Designing a minibinder against a carboxypeptidase regulatory-like domain-containing protein

This site on a carboxypeptidase regulatory-like domain-containing protein mixes two kinds of chemistry. An exposed strand edge offers backbone hydrogen bonds, while the surface around it sets aromatic rings, prolines and a methionine among charged and polar groups. A binder has to cover the nonpolar patches while compensating the polar groups for any water it displaces.

Target sequence: MSKKRVIISTAILTLITASSFKAVDFCKRQGIKGKVYFVSGNQMPSPDIPTPEPKPIKTSLYIFELTNISQVTGKKGSPFYTSINTRLVKEVRSNSEGRFKVRLDAGEYSVFTKKGDLFYANTFDQFNNIASVKVVPGSFAELNVRIDYDAAY

Starting minibinder, 68 residues: GKEIDFKLSLIYEKDKKGNPVPSYVKIGYYDPKKKKFRKTLFPVNAKLYKSEKELEEYAKIFARRYLQ

Predicted structure:
């Protein structure tokens, strides 16, 4: 009698948690999508040597809450960071064609890649938020990510 | 065509001897599509240039093409 009632209560709790997972998956047709390219080699214009083309790559993207330059640890002026002091929201991998798509709540985010143990992002807005992207309700923001730390300009 | 105004500056890192060497070009501009100011760091190899002036001249050419 008591074991049967405990089993029923456990099953009800499990169903509630499973319903929560489905509700999260169902509600959001919004987030970030795009492509990731690796840019390398001498990018300086030359009539005799063609500029190496960007290569789509499979790599990890690290999506943090909106991150200001004051919220990272790293060498002054460098686009490499030893730590990001905001919350990691999601990690997503691009595919072999460099494509990625991730569902996110509406809001603003900062998108980083990695080289070894260092995070990398080399774009900023006027307030020094790093690599920021805005997700509006009901839409996927298009973001193309250039990984160009091995390029030379 | 439309030509986007930009500001260019150099970011220096110390070499093995402690001397400052240009390591990045910073390009700041207003992005009309995103309706906000942006700046981007591009790595440079100072050894490819005869002088800092030459580096800046080529960086300006690159910036104009990048912003097209």

All structures and effects on binding described here come from computation, and none has been measured. At the start, the binder's third strand pairs with target Asn122 and Phe124 and runs on to target Tyr153. Its first two strands meet the target loop carrying Gly77 and Pro79, and its helix lies against target Met44 and Pro45. Each mutant is made from, and compared with, the best design so far, called the working design.

1. I11Y/Y24H changes binder Ile11, which rests on target Gly77 from the first strand, and binder Tyr24, which lies against target Pro79 from the second. The mutant is predicted to bind far less tightly than the working design. No reliable complex emerges. Added bulk near the glycine or poorer cover for the proline could be responsible, but the two edits cannot be separated.

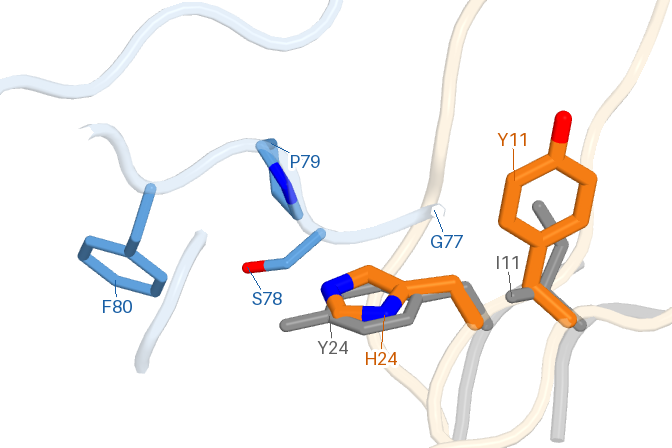
Close-up of I11Y/Y24H, with old side chains in gray, new ones in orange, and target Gly77, Ser78, Pro79 and Phe80 in blue. Each close-up shows one of several predicted models, with close polar atoms joined by dashes; the description keeps to bonds found in a majority of the models.

2. F42K puts lysine in place of binder Phe42, a third-strand residue that contacts target Tyr153. Relative to the working design, it is expected to bind much worse. Its placement on the target is uncertain, but a flexible, charged chain is plausibly a poor substitute for a ring packed against another ring.

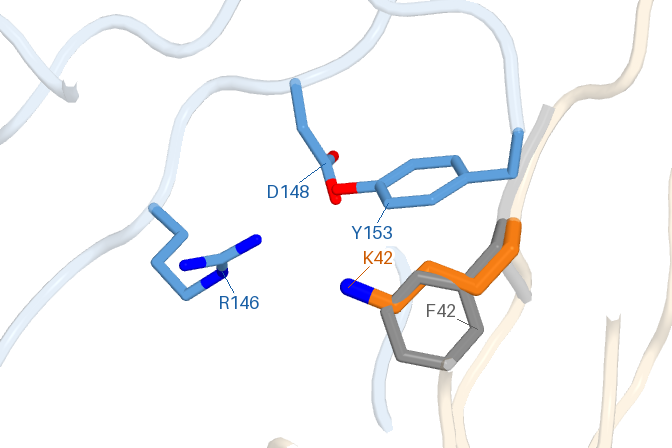
F42K overlaid on the earlier design's pose, with target Arg146, Asp148 and Tyr153.

3. F42I gives the same binder position, beside target Tyr153, a branched aliphatic side chain. The modelled interaction suffers greatly, and no dependable contacts can be read. Since isoleucine and lysine both fall short, nonpolar character alone seems insufficient, and the flat shape of phenylalanine may be what matters.

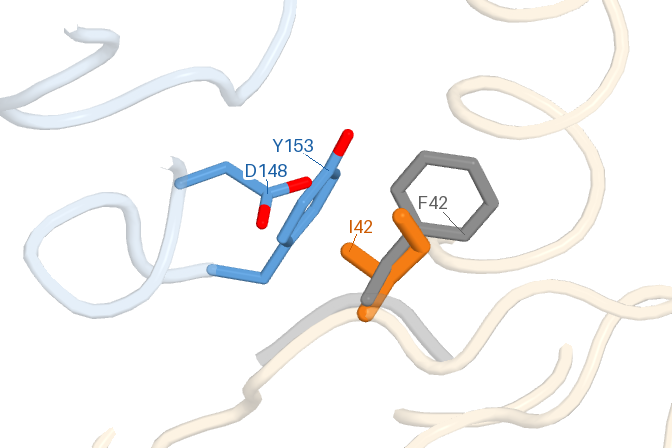
F42I beside target Asp148 and Tyr153.

4. P43A edits binder Pro43, which ends the third strand among target Tyr149, Ala151 and Tyr153 and shares a backbone hydrogen bond with the last. The mutant is predicted to associate far less readily, with no well-defined bound arrangement. Alanine probably gives up both the ring's packing surface and its restraint on the backbone.

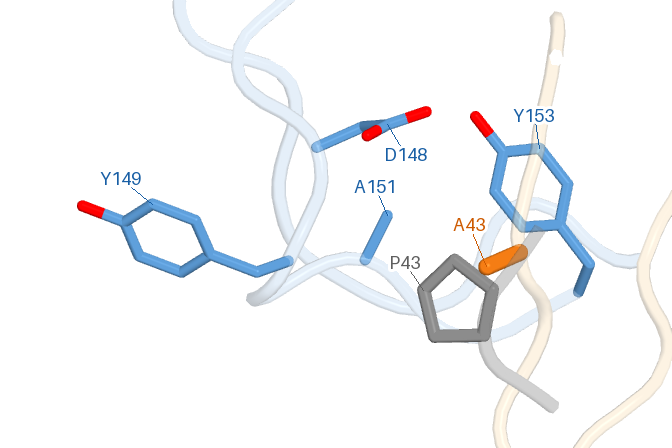
P43A superimposed on the earlier design's pose, with target Asp148, Tyr149, Ala151 and Tyr153.

5. R38Q replaces binder Arg38, a third-strand residue that only grazes target Thr123 and Phe124. In the model, the mutant should bind much less tightly. It cannot be placed with confidence, and the arginine's sparse contacts do not explain so large a loss.

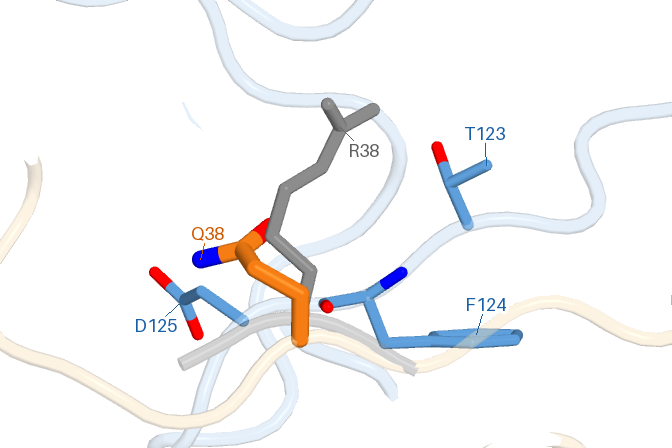
R38Q overlaid on the earlier design's pose, with target Thr123, Phe124 and Asp125.

6. L41Y enlarges binder Leu41 on the third strand, whose side chain meets target Pro79 and Phe124 while its backbone hydrogen-bonds to target Asn122. Predicted binding is far worse than for the working design. The bound geometry is unresolved, but a rigid phenol may crowd this spot and disturb the strand pairing.

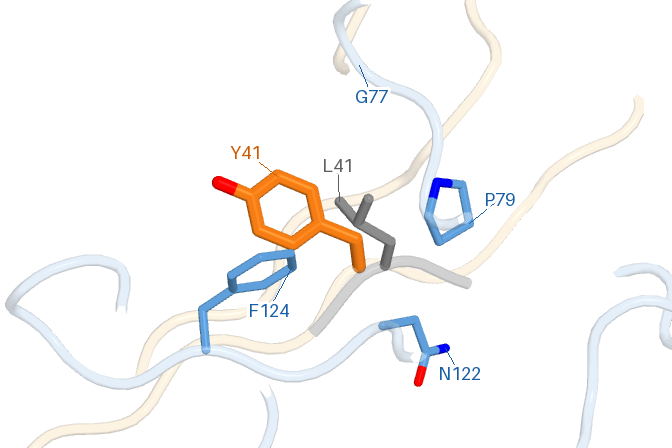
L41Y among target Gly77, Pro79, Asn122 and Phe124.

7. L41A trims that same leucine, which touches target Pro79 and Phe124, to a methyl side chain. The computed interaction suffers heavily, again without a trustworthy structure. Alanine is probably too short to reach both partners, and together with the tyrosine result this suggests a narrow tolerance for size.

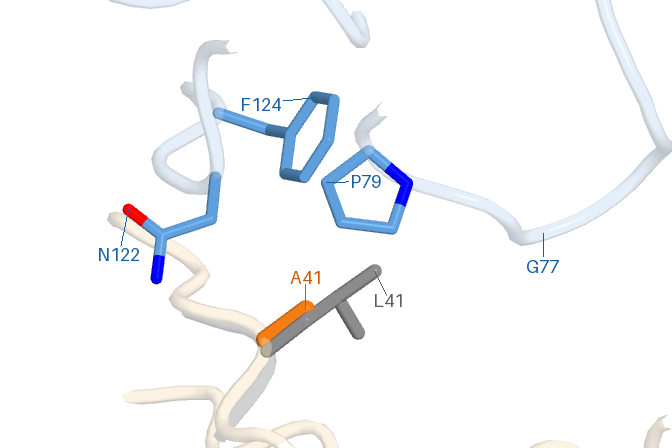
L41A with target Gly77, Pro79, Asn122 and Phe124.

8. N45I alters binder Asn45, in the loop after the third strand, where it brushes target Ala152 and Tyr153. The mutant is expected to associate much less readily and finds no convincing placement. The contacts leave this unexplained, although asparagine can adopt loop conformations that are difficult for the beta-branched isoleucine.

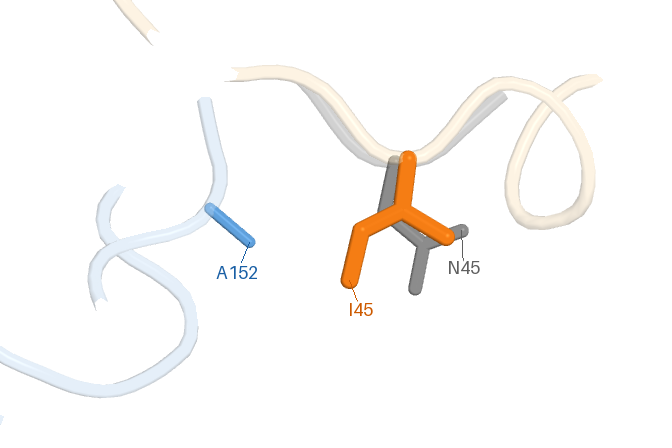
N45I next to target Ala152.

9. K39R edits binder Lys39 on the third strand, which packs against target Phe124, pairs with its backbone and hydrogen-bonds to target Asn128. The mutant is predicted to bind more tightly and becomes the working design. Arginine keeps those contacts and adds a hydrogen bond to the backbone of target Asp125, probably because its guanidinium group can serve several acceptors at once. Elsewhere, binder Glu13 gains a salt bridge to target Lys75, and binder Lys34 a hydrogen bond to the backbone of target Glu142.

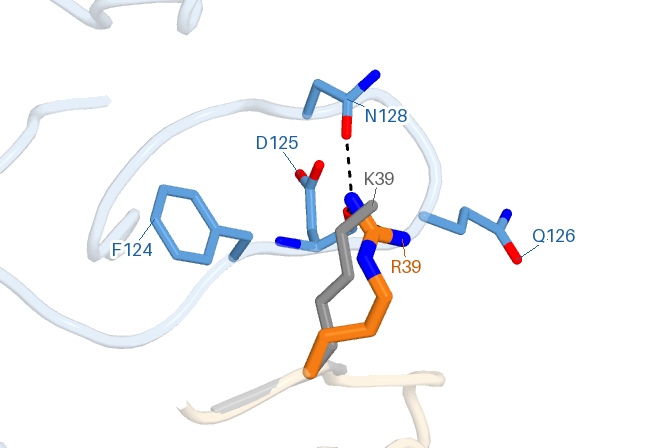
K39R with target Phe124, Asp125, Gln126 and Asn128.

10. I61M changes binder Ile61, which leans on target Pro45 from the helix. Relative to the working design, the mutant is expected to bind worse. Methionine touches the same proline, so the contacts offer no explanation, though its more flexible chain may cost more to hold in place.

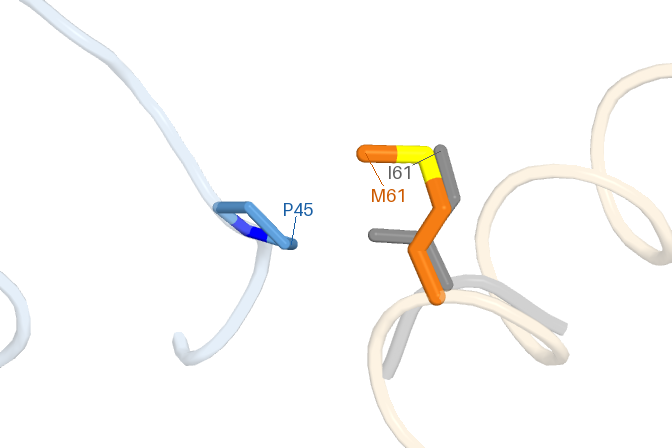
I61M beside target Pro45.

11. Y49T shortens binder Tyr49, a loop residue that lies against target Met44 and hydrogen-bonds to the backbone of target Tyr153. The predicted interaction suffers badly. Threonine makes no lasting contact with the target, and the bond from binder Lys34 to target Glu142 also disappears. Although threonine has a hydroxyl, it apparently lacks the reach to link the tyrosine's two partners.

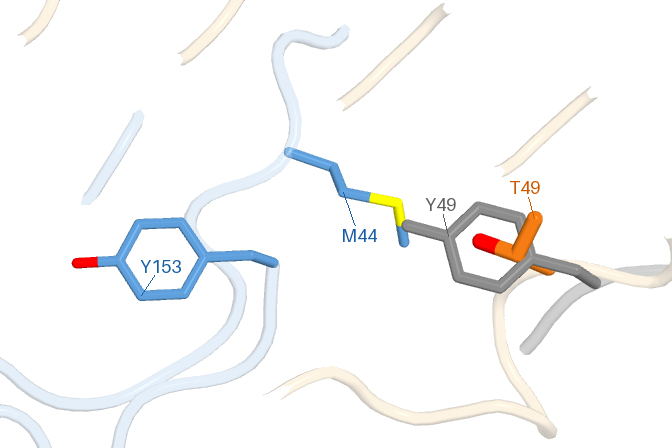
Y49T with target Met44 and Tyr153.

12. Y24F removes the hydroxyl from binder Tyr24, the second-strand ring on target Pro79. The mutant is computed to associate less readily. Phenylalanine still meets the proline, but binder Ile11 loses touch with target Gly77, as does binder Pro43 with target Asp148. The hydroxyl may help seat the binder indirectly, since no hydrogen bond from it to the target is seen.

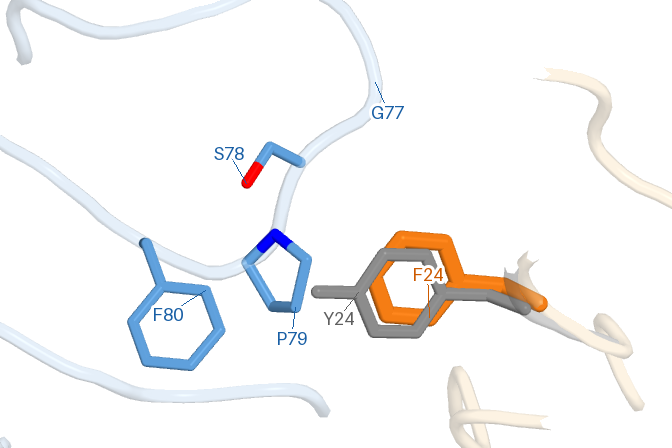
Y24F alongside target Gly77, Ser78, Pro79 and Phe80.

13. L41F puts a phenyl ring where binder Leu41 contacts target Pro79 and Phe124 and pairs with target Asn122. By prediction, the mutant should bind far less tightly, and its position on the target is unclear. Tyrosine's hydroxyl is therefore unlikely to be the whole problem in L41Y. Both rings seem too bulky or rigid here, and alanine too small.

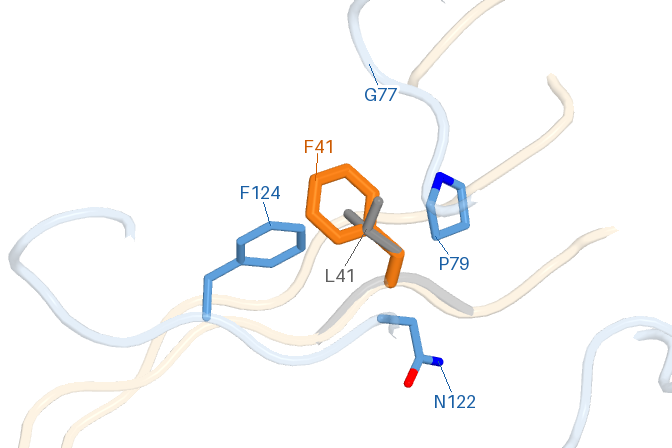
L41F among target Gly77, Pro79, Asn122 and Phe124.

14. F62M replaces binder Phe62, which reaches from the helix to target Tyr153. Modelled binding is much worse than for the working design, and no credible complex results. Methionine may fail to reproduce the aromatic packing, or may support the helix less well against the binder's own sheet.

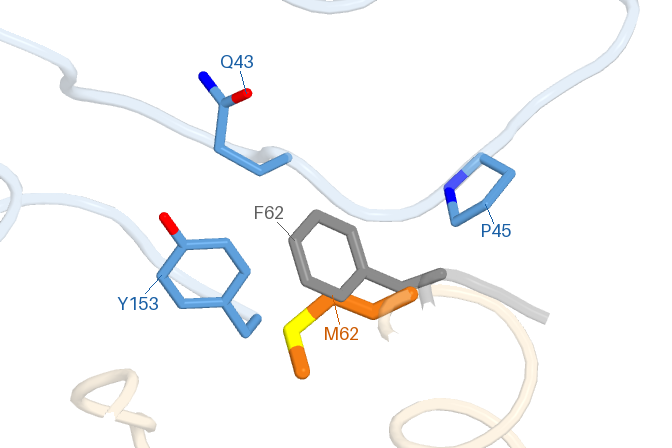
F62M with target Gln43, Pro45 and Tyr153.

15. E13H/R65K changes binder Glu13, a first-strand residue that packs against target Lys75 and forms a salt bridge with it, and binder Arg65, a helix residue now only skimming target Pro45. The computed interaction suffers severely, leaving no reliable contacts to inspect. Losing the salt bridge, the guanidinium group or both could matter, and this mutant cannot distinguish among them.

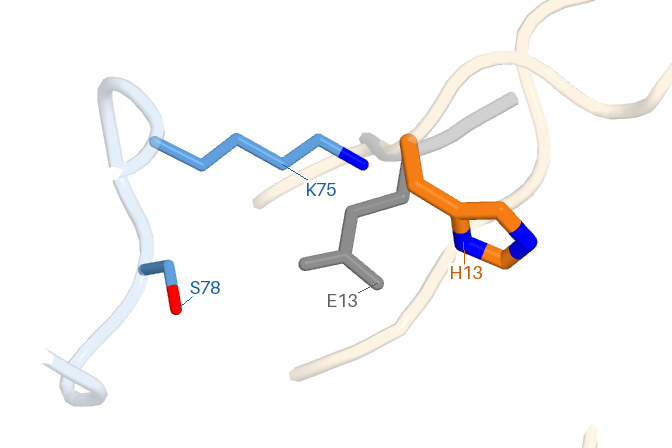
E13H overlaid on the earlier design's pose, with target Lys75 and Ser78.

16. R38M returns to binder Arg38 and its marginal contact with target Thr123 and Phe124. The mutant is predicted to associate more readily, and the edit joins K39R in the working design. Methionine packs against target Phe124 and Asp125, and binder Lys36 gains a salt bridge to that aspartate. Binder Lys34 switches from target Glu142 to Ser132, while the contacts of binder Ile11 with target Gly77 and binder Pro43 with target Asp148 lapse. Glutamine also removes the charge yet fares badly, albeit in the starting design, so the likelier benefit is methionine's nonpolar surface.

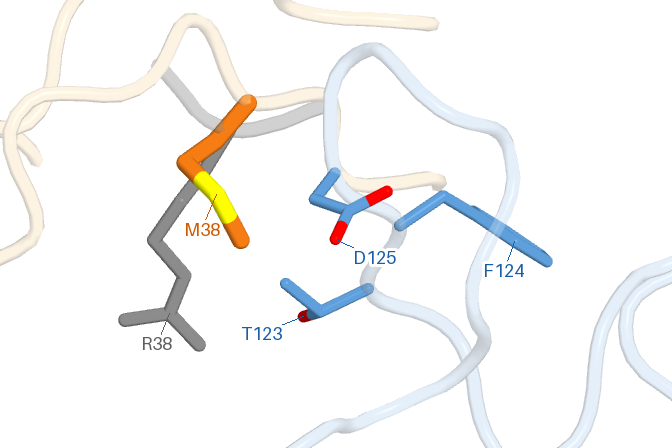
R38M beside target Thr123, Phe124 and Asp125.

17. E13H/T40D edits binder Glu13, the salt-bridge partner of target Lys75, and binder Thr40, a third-strand residue that touches target Asn122 and hydrogen-bonds to target Thr123. The mutant is expected to bind better than the working design, and both edits are carried forward. Histidine stays against target Lys75 and hydrogen-bonds to the backbone of target Lys76, while aspartate keeps the bond to target Thr123 and also packs against it. Binder Ile11, Phe42 and Pro43 pick up target Gly77, Arg146 and Asp148, respectively. In exchange, binder Lys34 loses its bond to target Ser132, and binder Arg39 and Pro43 lose their packing with target Phe124 and Tyr149. Neither edit is tested alone, and the contrast with E13H/R65K may reflect the accompanying edit or the arrival of binder Met38.

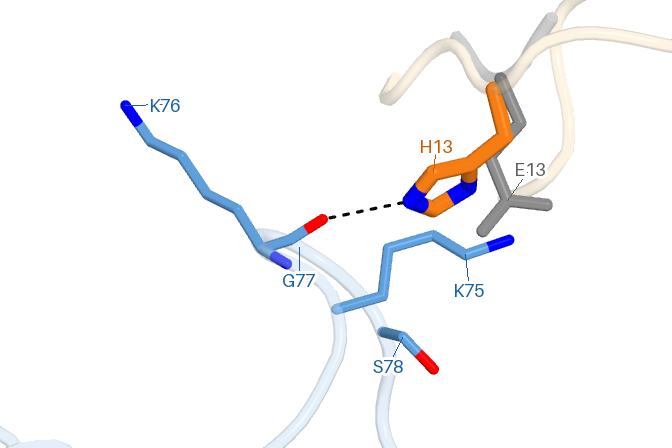
E13H with target Lys75, Lys76, Gly77 and Ser78.

18. Y58R replaces binder Tyr58, which covers target Met44 and Pro45 from the helix. The predicted interaction suffers, and the edit is dropped. Arginine hydrogen-bonds to the backbone of target Pro45 but gives up the packing, which suggests that a polar bond does not make up for uncovering this nonpolar patch.

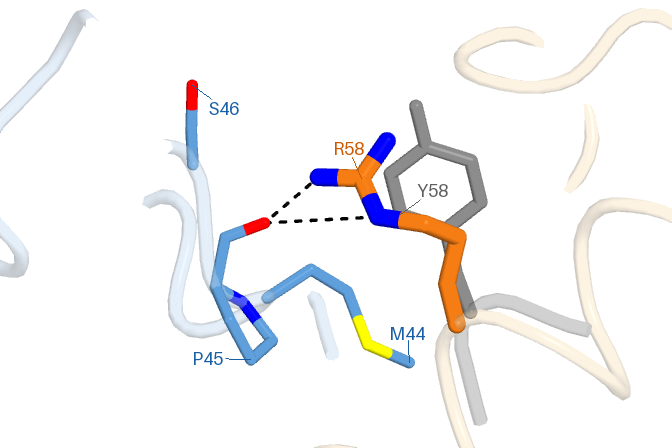
Y58R near target Met44, Pro45 and Ser46.

The best design overall is E13H/R38M/K39R/T40D. It is predicted to bind far better than the starting design, and its interface is modelled with confidence.

Final sequence: GKEIDFKLSLIYHKDKKGNPVPSYVKIGYYDPKKKKFMRDLFPVNAKLYKSEKELEEYAKIFARRYLQ

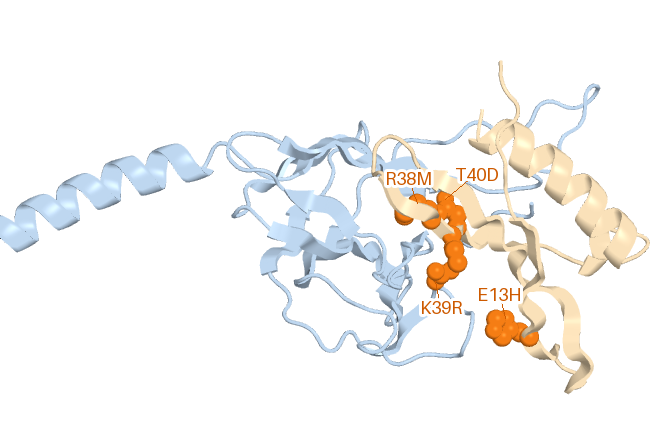
The whole final complex, with the target in pale blue, the binder in pale orange and the side chains that differ from the start as orange spheres.

The predictions favor a binder built around its third strand, with backbone hydrogen bonds from binder Phe37, Arg39, Leu41 and Pro43 to target Gln126, Phe124, Asn122 and Tyr153, respectively. Along that binder strand they prefer nonpolar methionine at 38, arginine with its several hydrogen-bond donors at 39, medium-sized leucine at 41, a phenyl ring at 42 and proline at 43. Binder Asp40 and His13 are favored as a pair, offering hydrogen bonds to target Thr123 and the backbone of target Lys76.

Around the strand, the predictions favor aromatic cover: binder Phe62 on target Tyr153, binder Tyr49 linking target Met44 and Tyr153, binder Tyr58 over target Met44 and Pro45, and binder Tyr24, hydroxyl included, on target Pro79. They argue against resizing binder Leu41 and against trading the interface rings for small, flexible or charged side chains. They also favor keeping binder Asn45 and Ile61, where the edits tried weaken predicted binding even though those residues make only modest contact with the target.